# A minibinder interface on an ABM domain-containing protein

The surface covered by the binder comprised two helical stretches, the loop between them and a tryptophan-bearing loop further along the chain. It belonged to an ABM domain-containing protein from unclassified Gemmatimonadota.

Target sequence: MPKVLTAARVRVAAQNETEYVNTLRELSQFAEARGQRIWLFRNAKDPRLFIEFSESPTEMSHRAQASRLPEEIKLERRLQTIATYAPDAWELWSEVPVATASQA

Starting sequence of the 90-residue minibinder: MREDIERFVKFIKKLRAEHGDKLYNEIIEILKEARKEGYSAEQAIDGVKYAVAYNLPGKFNEFYKAYDKLLDSIEESDDTYEILLELLEE

The two are predicted to dock like this:
């Protein structure tokens, strides 16, 4: 089954940046415990614009969120309060392998 | 709380009318599975949120308003599941 990714563009006001990064860091600890990986990048030209990458080993693990802890739910709701997620933030992308074709 | 559940369900039924039965049936399955597994209604509704987000990303912000209001008013009781499933399965 292919790995999957979300690539969420997020706008964060300057006064919220420290809380945004700290909240995302807390969430990433829960995500890493379930095999997910999260990266955060700042836009090269606009310091208020970020992109969050979230990668999961399968679509099922990315979607199977019924086991989220109440603390995770609170943290995500806090992110929605302090940051503005682009409308397509939740679009799902499936890995297309680009491995070297060493076999026939 | 019941009013917020009704508003949430109304939005889910609107999605059914616009996008068909597949996601709607998935939402019902998520709720039934979560109840069977002993998850709280909050956890189950969070799972519904992700089902909408990943299947209909363009509808997420609109959906989130109903979701957020429901979570603000939710009570930790079995009645929440019962009301939610009853309304969805009408």
């Amino acid at each position: 089954m292919p790995k999957v990714l979300t690539a969420a563009r997020v706008r964060v006001a300057a006064q919220n940046e420290t809380e945004y990064v700290n909240t995302l860091r807390e969430l990433s600890q829960f995500a890493e415990a379930r095999g997910q990986r999260i990266w955060l990048f700042r836009n090269a030209k606009d310091p208020r614009l970020f992109i969050e990458f979230s990668e999961s080993p399968t679509e099922m693990s990315h979607r199977a969120q019924a086991s989220r802890l109440p603390e995770e739910i609170k943290l995500e709701r806090r992110l929605q309060t302090i940051a503005t997620y682009a409308p397509d933030a939740w679009e799902l992308w499936s890995e297309v392998p680009v491995a070297t074709a060493s076999q026939a | 709380m019941r009013e917020d559940i009704e508003r949430f369900v109304k939005f889910i039924k609107k999605l059914r009318a616009e996008h068909g039965d597949k996601l709607y049936n998935e939402i019902i399955e998520i709720l039934k599975e979560a109840r069977k597994e002993g998850y709280s209604a909050e956890q189950a509704i969070d799972g519904v949120k992700y089902a909408v987000a990943y299947n209909l990303p363009g509808k997420f912000n609109e959906f989130y308003k109903a979701y957020d209001k429901l979570l603000d008013s939710i009570e930790e009781s079995d009645d929440t599941y019962e009301i939610l499933l009853e309304l969805l399965e009408e």

The binder's third and fourth helices supplied most contacts, reaching from target His62 to Gln80 and across to Trp90 and its neighbours. Each variant added one binder mutation to the incumbent, the best design so far. All structures and outcomes were computed, and none was confirmed by experiment.

## The tryptophan loop and the helical face

Pro57→His replaced a helix 4 proline that rested against target Trp90 and Glu91. The variant was predicted to lose affinity. Histidine kept no lasting contact, suggesting that the compact proline ring fitted this loop better.

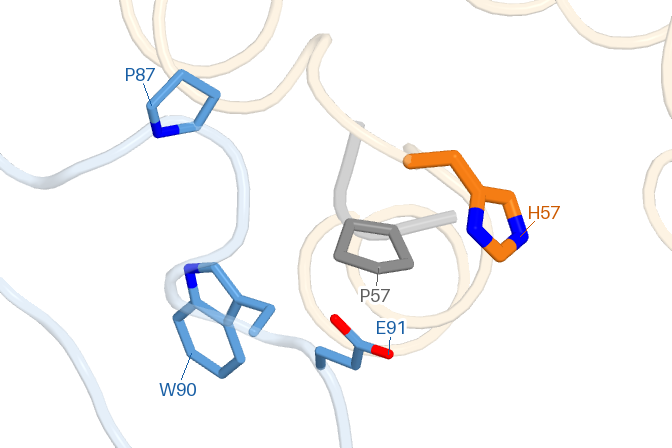
Pro57→His near target Pro87, Trp90 and Glu91, with the old side chain gray, the new one orange and target residues blue. Each close-up shows one of several predicted models, with close polar atoms joined by dashes; the discussion ignores those that don't recur across predictions.

Asp46→Asn altered a helix 3 residue that lay against target Ile73, close to the like charge of Glu76. This variant was a far better predicted binder and became the incumbent. Asparagine retained the Ile73 contact, so the gain probably came from removing repulsion while preserving shape.

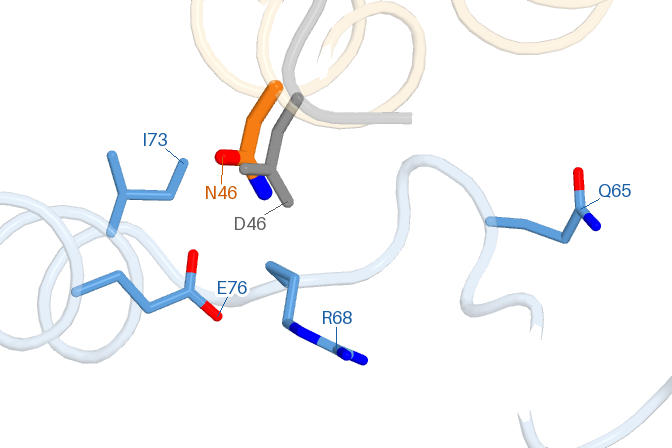
Asp46→Asn among target Gln65, Arg68, Ile73 and Glu76.

Tyr67→Phe removed the hydroxyl from a helix 4 residue that grazed target Ile73 and Arg77. It sharply reduced predicted binding. Phenylalanine made no steady contact, and although binder Asn46 gained a hydrogen bond to target Glu76, binder Lys49 lost its salt bridge there and binder Tyr50 no longer leaned on target Arg68. The hydroxyl may have helped organise these neighbours.

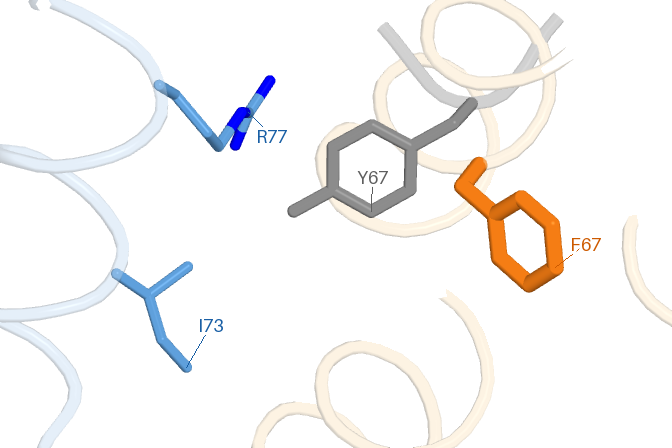
Tyr67→Phe beside target Ile73 and Arg77.

## Around the connecting loop and Trp90

Tyr39→Lys changed a binder loop residue lying on target Ala66 and Ser67. With lysine in place, predicted binding rose, and the mutation was carried forward. Lysine hydrogen-bonded to the Ala66 backbone, while binder Asn46 gained a hydrogen bond to target Glu76. A flexible donor apparently suited this loop better than a ring did.

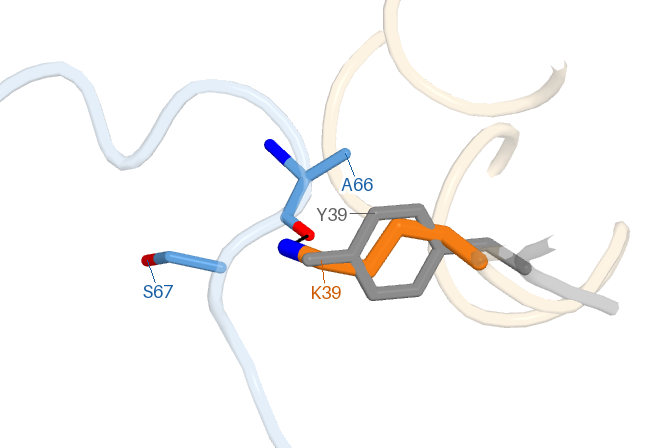
Tyr39→Lys beside target Ala66 and Ser67.

Asn55→Ile affected a helix 3 residue in marginal contact with target Arg63. Judged against the incumbent, the predicted hold was far looser. The binder could not be placed reliably, a result that so slight a contact did not explain.

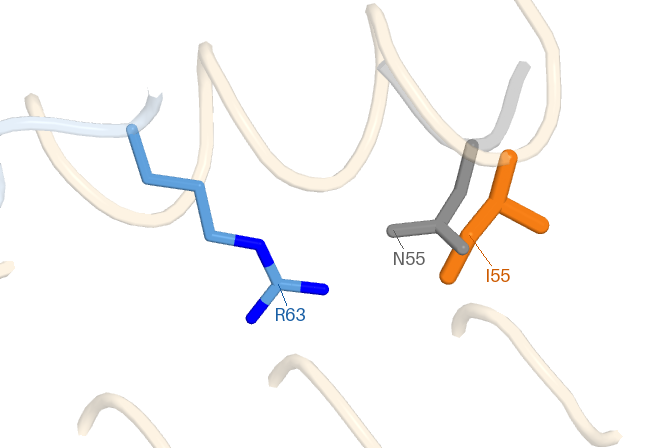
Asn55→Ile near target Arg63.

Phe60→Lys exchanged a helix 4 ring that sat against target Trp90. The mutation was computed to be strongly affinity-lowering. No dependable binding arrangement emerged, plausibly because a charged, flexible chain could not replace the aromatic surface.

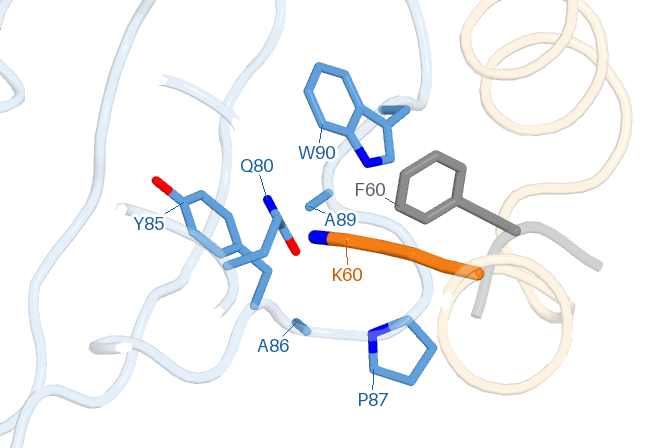
Phe60→Lys near target Gln80, Pro87 and Trp90.

Gly47→Tyr introduced a large side chain where helix 3 just brushed target Ala66. A large loss in affinity was predicted. The binder's position became uncertain, suggesting that this close approach left no room for a ring.

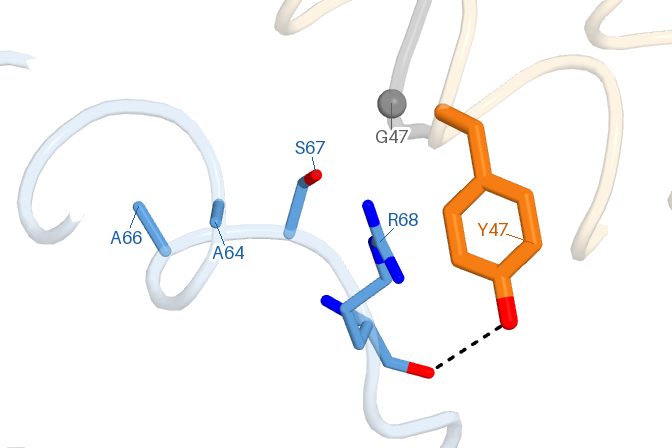
Gly47→Tyr beside target Ala64, Ala66, Ser67 and Arg68.

## Between Gln65 and Glu76

Asn46→Lys replaced an amide that now touched target Arg68 and Ile73 and hydrogen-bonded to Glu76. The variant was a far worse predicted binder than the incumbent, and its placement was unreliable. Although lysine might have paired with Glu76, it was probably too long for the site or repelled by Arg68.

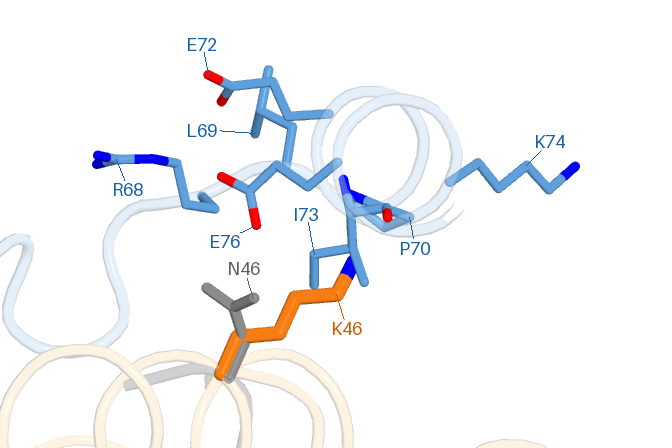
Asn46→Lys laid onto the earlier design's pose, among target Arg68, Ile73 and Glu76.

Ile30→Phe enlarged a helix 2 residue in contact with target Gln65. It greatly reduced predicted binding. The ring spread over target Ala64, Gln65 and Ala66, so the contacts alone did not account for the loss, though crowding was possible.

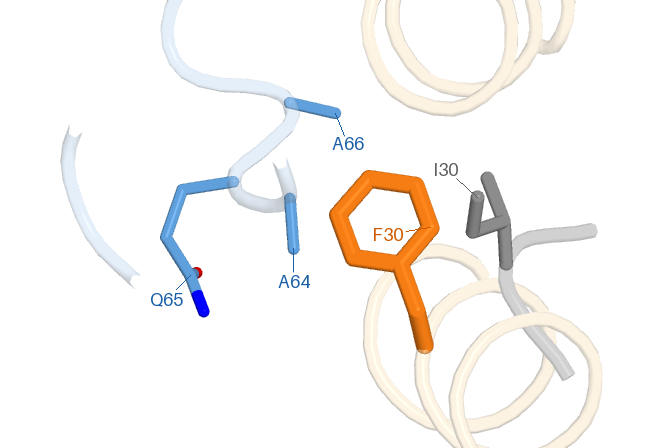
Ile30→Phe against target Ala64, Gln65 and Ala66.

Asn46→Ser shortened the side chain that linked target Arg68, Ile73 and Glu76. With serine in place, predicted binding fell steeply. Only its Ile73 contact survived, and binder Tyr50 lost contact with target Trp90, although binder Pro57 gained one with target Glu91. Taken with aspartate and lysine, this implied that the site needed both neutrality and the reach of asparagine.

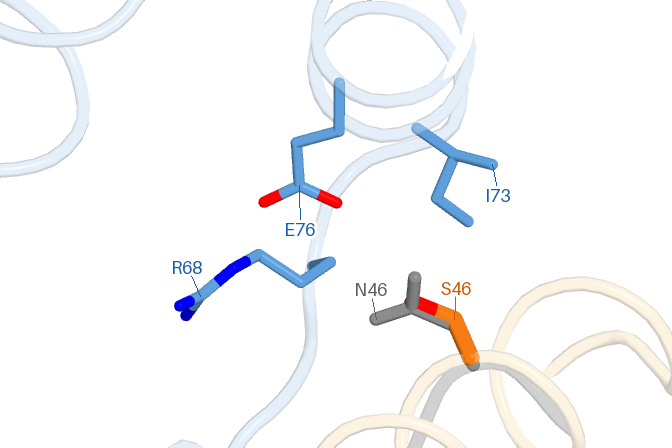
Asn46→Ser with target Arg68, Ile73 and Glu76.

## Contacts of helices 3 and 4

Phe60→Ile put a branched aliphatic residue in place of the ring against target Trp90. The modelled hold was looser than the incumbent's. Isoleucine only skimmed the tryptophan, suggesting that hydrophobicity was more tolerable than the charge of lysine but did not substitute for a broad ring.

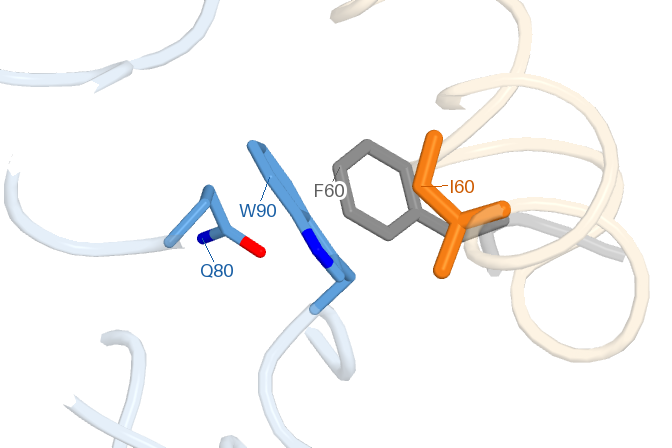
Phe60→Ile near target Gln80 and Trp90.

Asp68→Gly removed a helix 4 side chain from a residue that held target Arg77 through a salt bridge and a backbone hydrogen bond. The mutation was predicted to lower affinity severely, and no trustworthy complex was obtained. Loss of the charge pair and glycine's tendency to loosen helices could both have contributed.

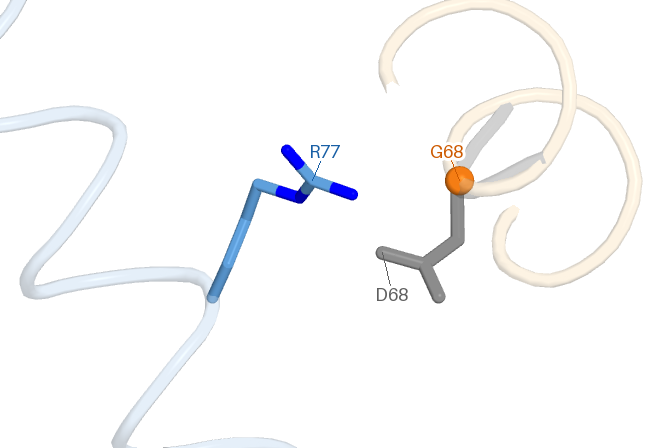
Asp68→Gly laid onto the earlier design's pose, beside target Arg77.

Ala44→Ile added bulk to a helix 3 position that lightly touched target Ala66. The calculation gave a large loss in affinity. The binding arrangement was left uncertain, perhaps because space was as limited here as at binder Gly47, about one turn away.

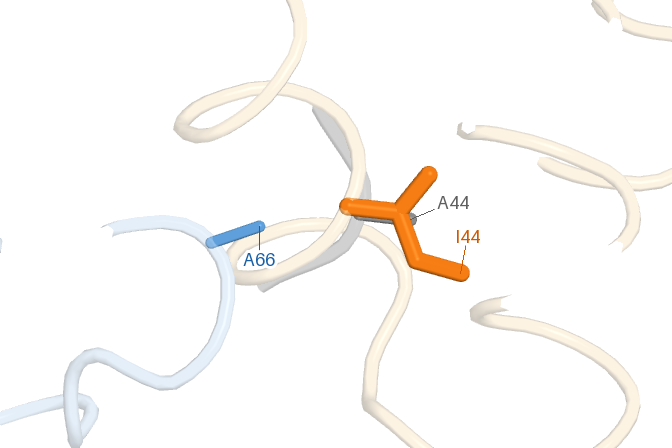
Ala44→Ile near target Ala66.

## From Pro70 to Trp90

Ser40→Leu changed a binder loop residue that had no persistent target contact. The variant was a better predicted binder and became the incumbent. Leucine settled against target Pro70, as did binder Glu42. Covering the nonpolar proline ring probably extended the interface usefully.

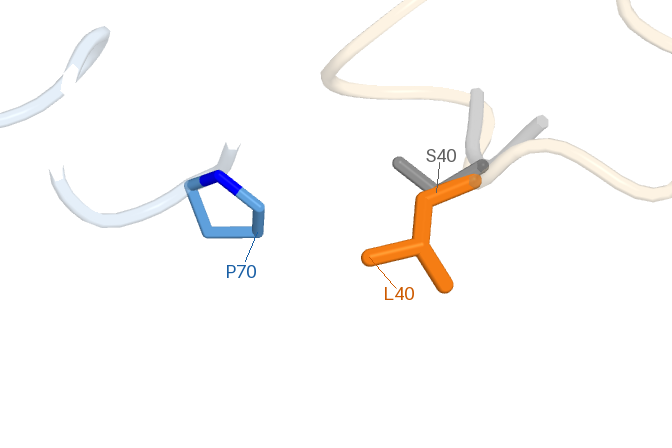
Ser40→Leu beside target Pro70.

Tyr64→Arg replaced a helix 4 ring lying against target Gln80. It reduced predicted binding. Arginine kept that contact and added a hydrogen bond to the Gln80 backbone, while binder Tyr54 gained one to the backbone of target His62. These additions left the loss unexplained, though a positive charge near target Arg77 may have been costly.

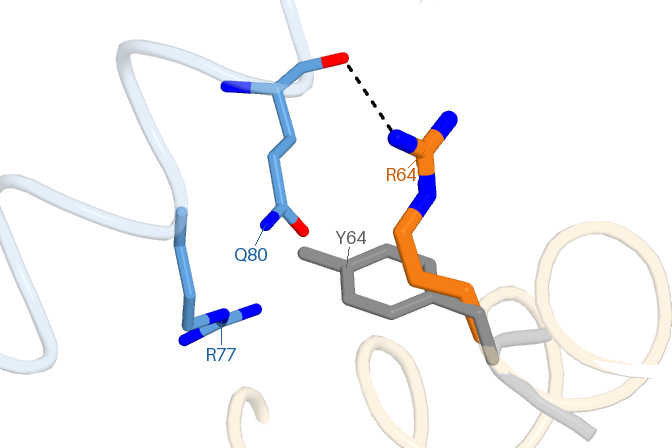
Tyr64→Arg near target Arg77 and Gln80.

Glu42→Asn shortened and neutralised a helix 3 residue that spanned target Pro70 and Ile73. With asparagine in place, predicted binding fell sharply. It retained only a glancing contact with Ile73, although binder Ile30 gained contact with target Gln65. The longer glutamate stem had probably served as a packing surface.

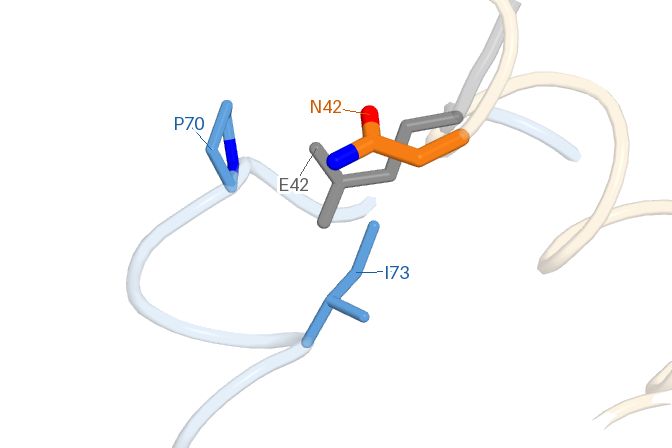
Glu42→Asn beside target Pro70 and Ile73.

Phe60→Tyr added a hydroxyl to the ring facing target Trp90. The predicted hold was neither appreciably firmer nor looser, and the incumbent was kept. Tyrosine preserved the Trp90 contact, and binder Ile30 again met target Gln65. Together with lysine and isoleucine, this pointed to a preference for an aromatic ring.

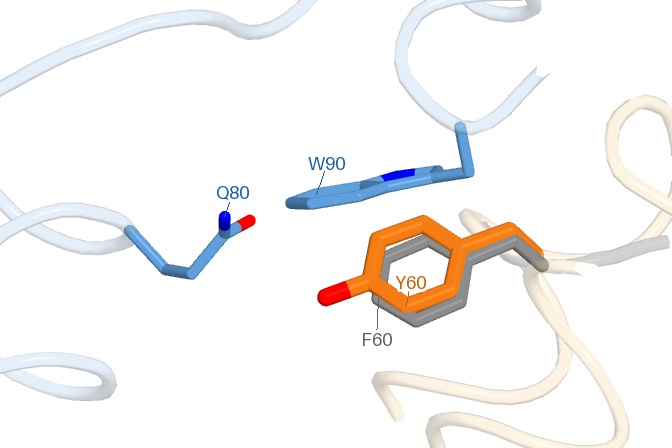
Phe60→Tyr near target Gln80 and Trp90.

## The interface as a whole

The best design carried Tyr39→Lys/Ser40→Leu/Asp46→Asn. Its interface was modelled with confidence, and it was predicted to bind far better than the starting design.

Final sequence: MREDIERFVKFIKKLRAEHGDKLYNEIIEILKEARKEGKLAEQAINGVKYAVAYNLPGKFNEFYKAYDKLLDSIEESDDTYEILLELLEE

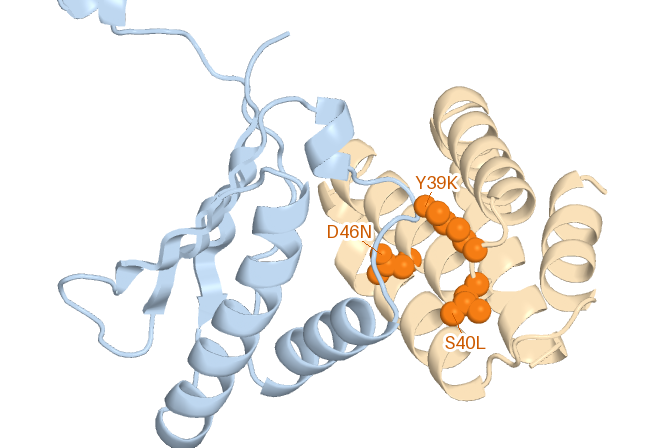
The final complex, with the target pale blue, the binder pale orange and the side chains changed from the start as orange spheres.

The predictions favored a neutral amide at binder position 46, between target Arg68, Ile73 and Glu76, where either charge or a shorter side chain fared much worse. Target Trp90 was best met by an aromatic ring at binder position 60, with proline at 57. Along the connecting loop and the start of the next helix, the preferred binder residues were lysine at 39 for the target Ala66 backbone, leucine at 40 for target Pro70, and glutamate at 42 across target Pro70 and Ile73.

The predictions also favored keeping binder Asp68 paired with target Arg77, and retaining binder Asn55, Tyr64 and Tyr67. Binder Glu26, Lys49 and Asp72 formed salt bridges with target Arg63, Glu76 and Arg77 respectively, and binder Tyr50 and Tyr54 helped cover target Trp90, but none of these was varied. Added bulk was to be avoided at binder positions 30, 44 and 47, which faced target Gln65 and Ala66, and extra contacts alone did not ensure stronger predicted binding.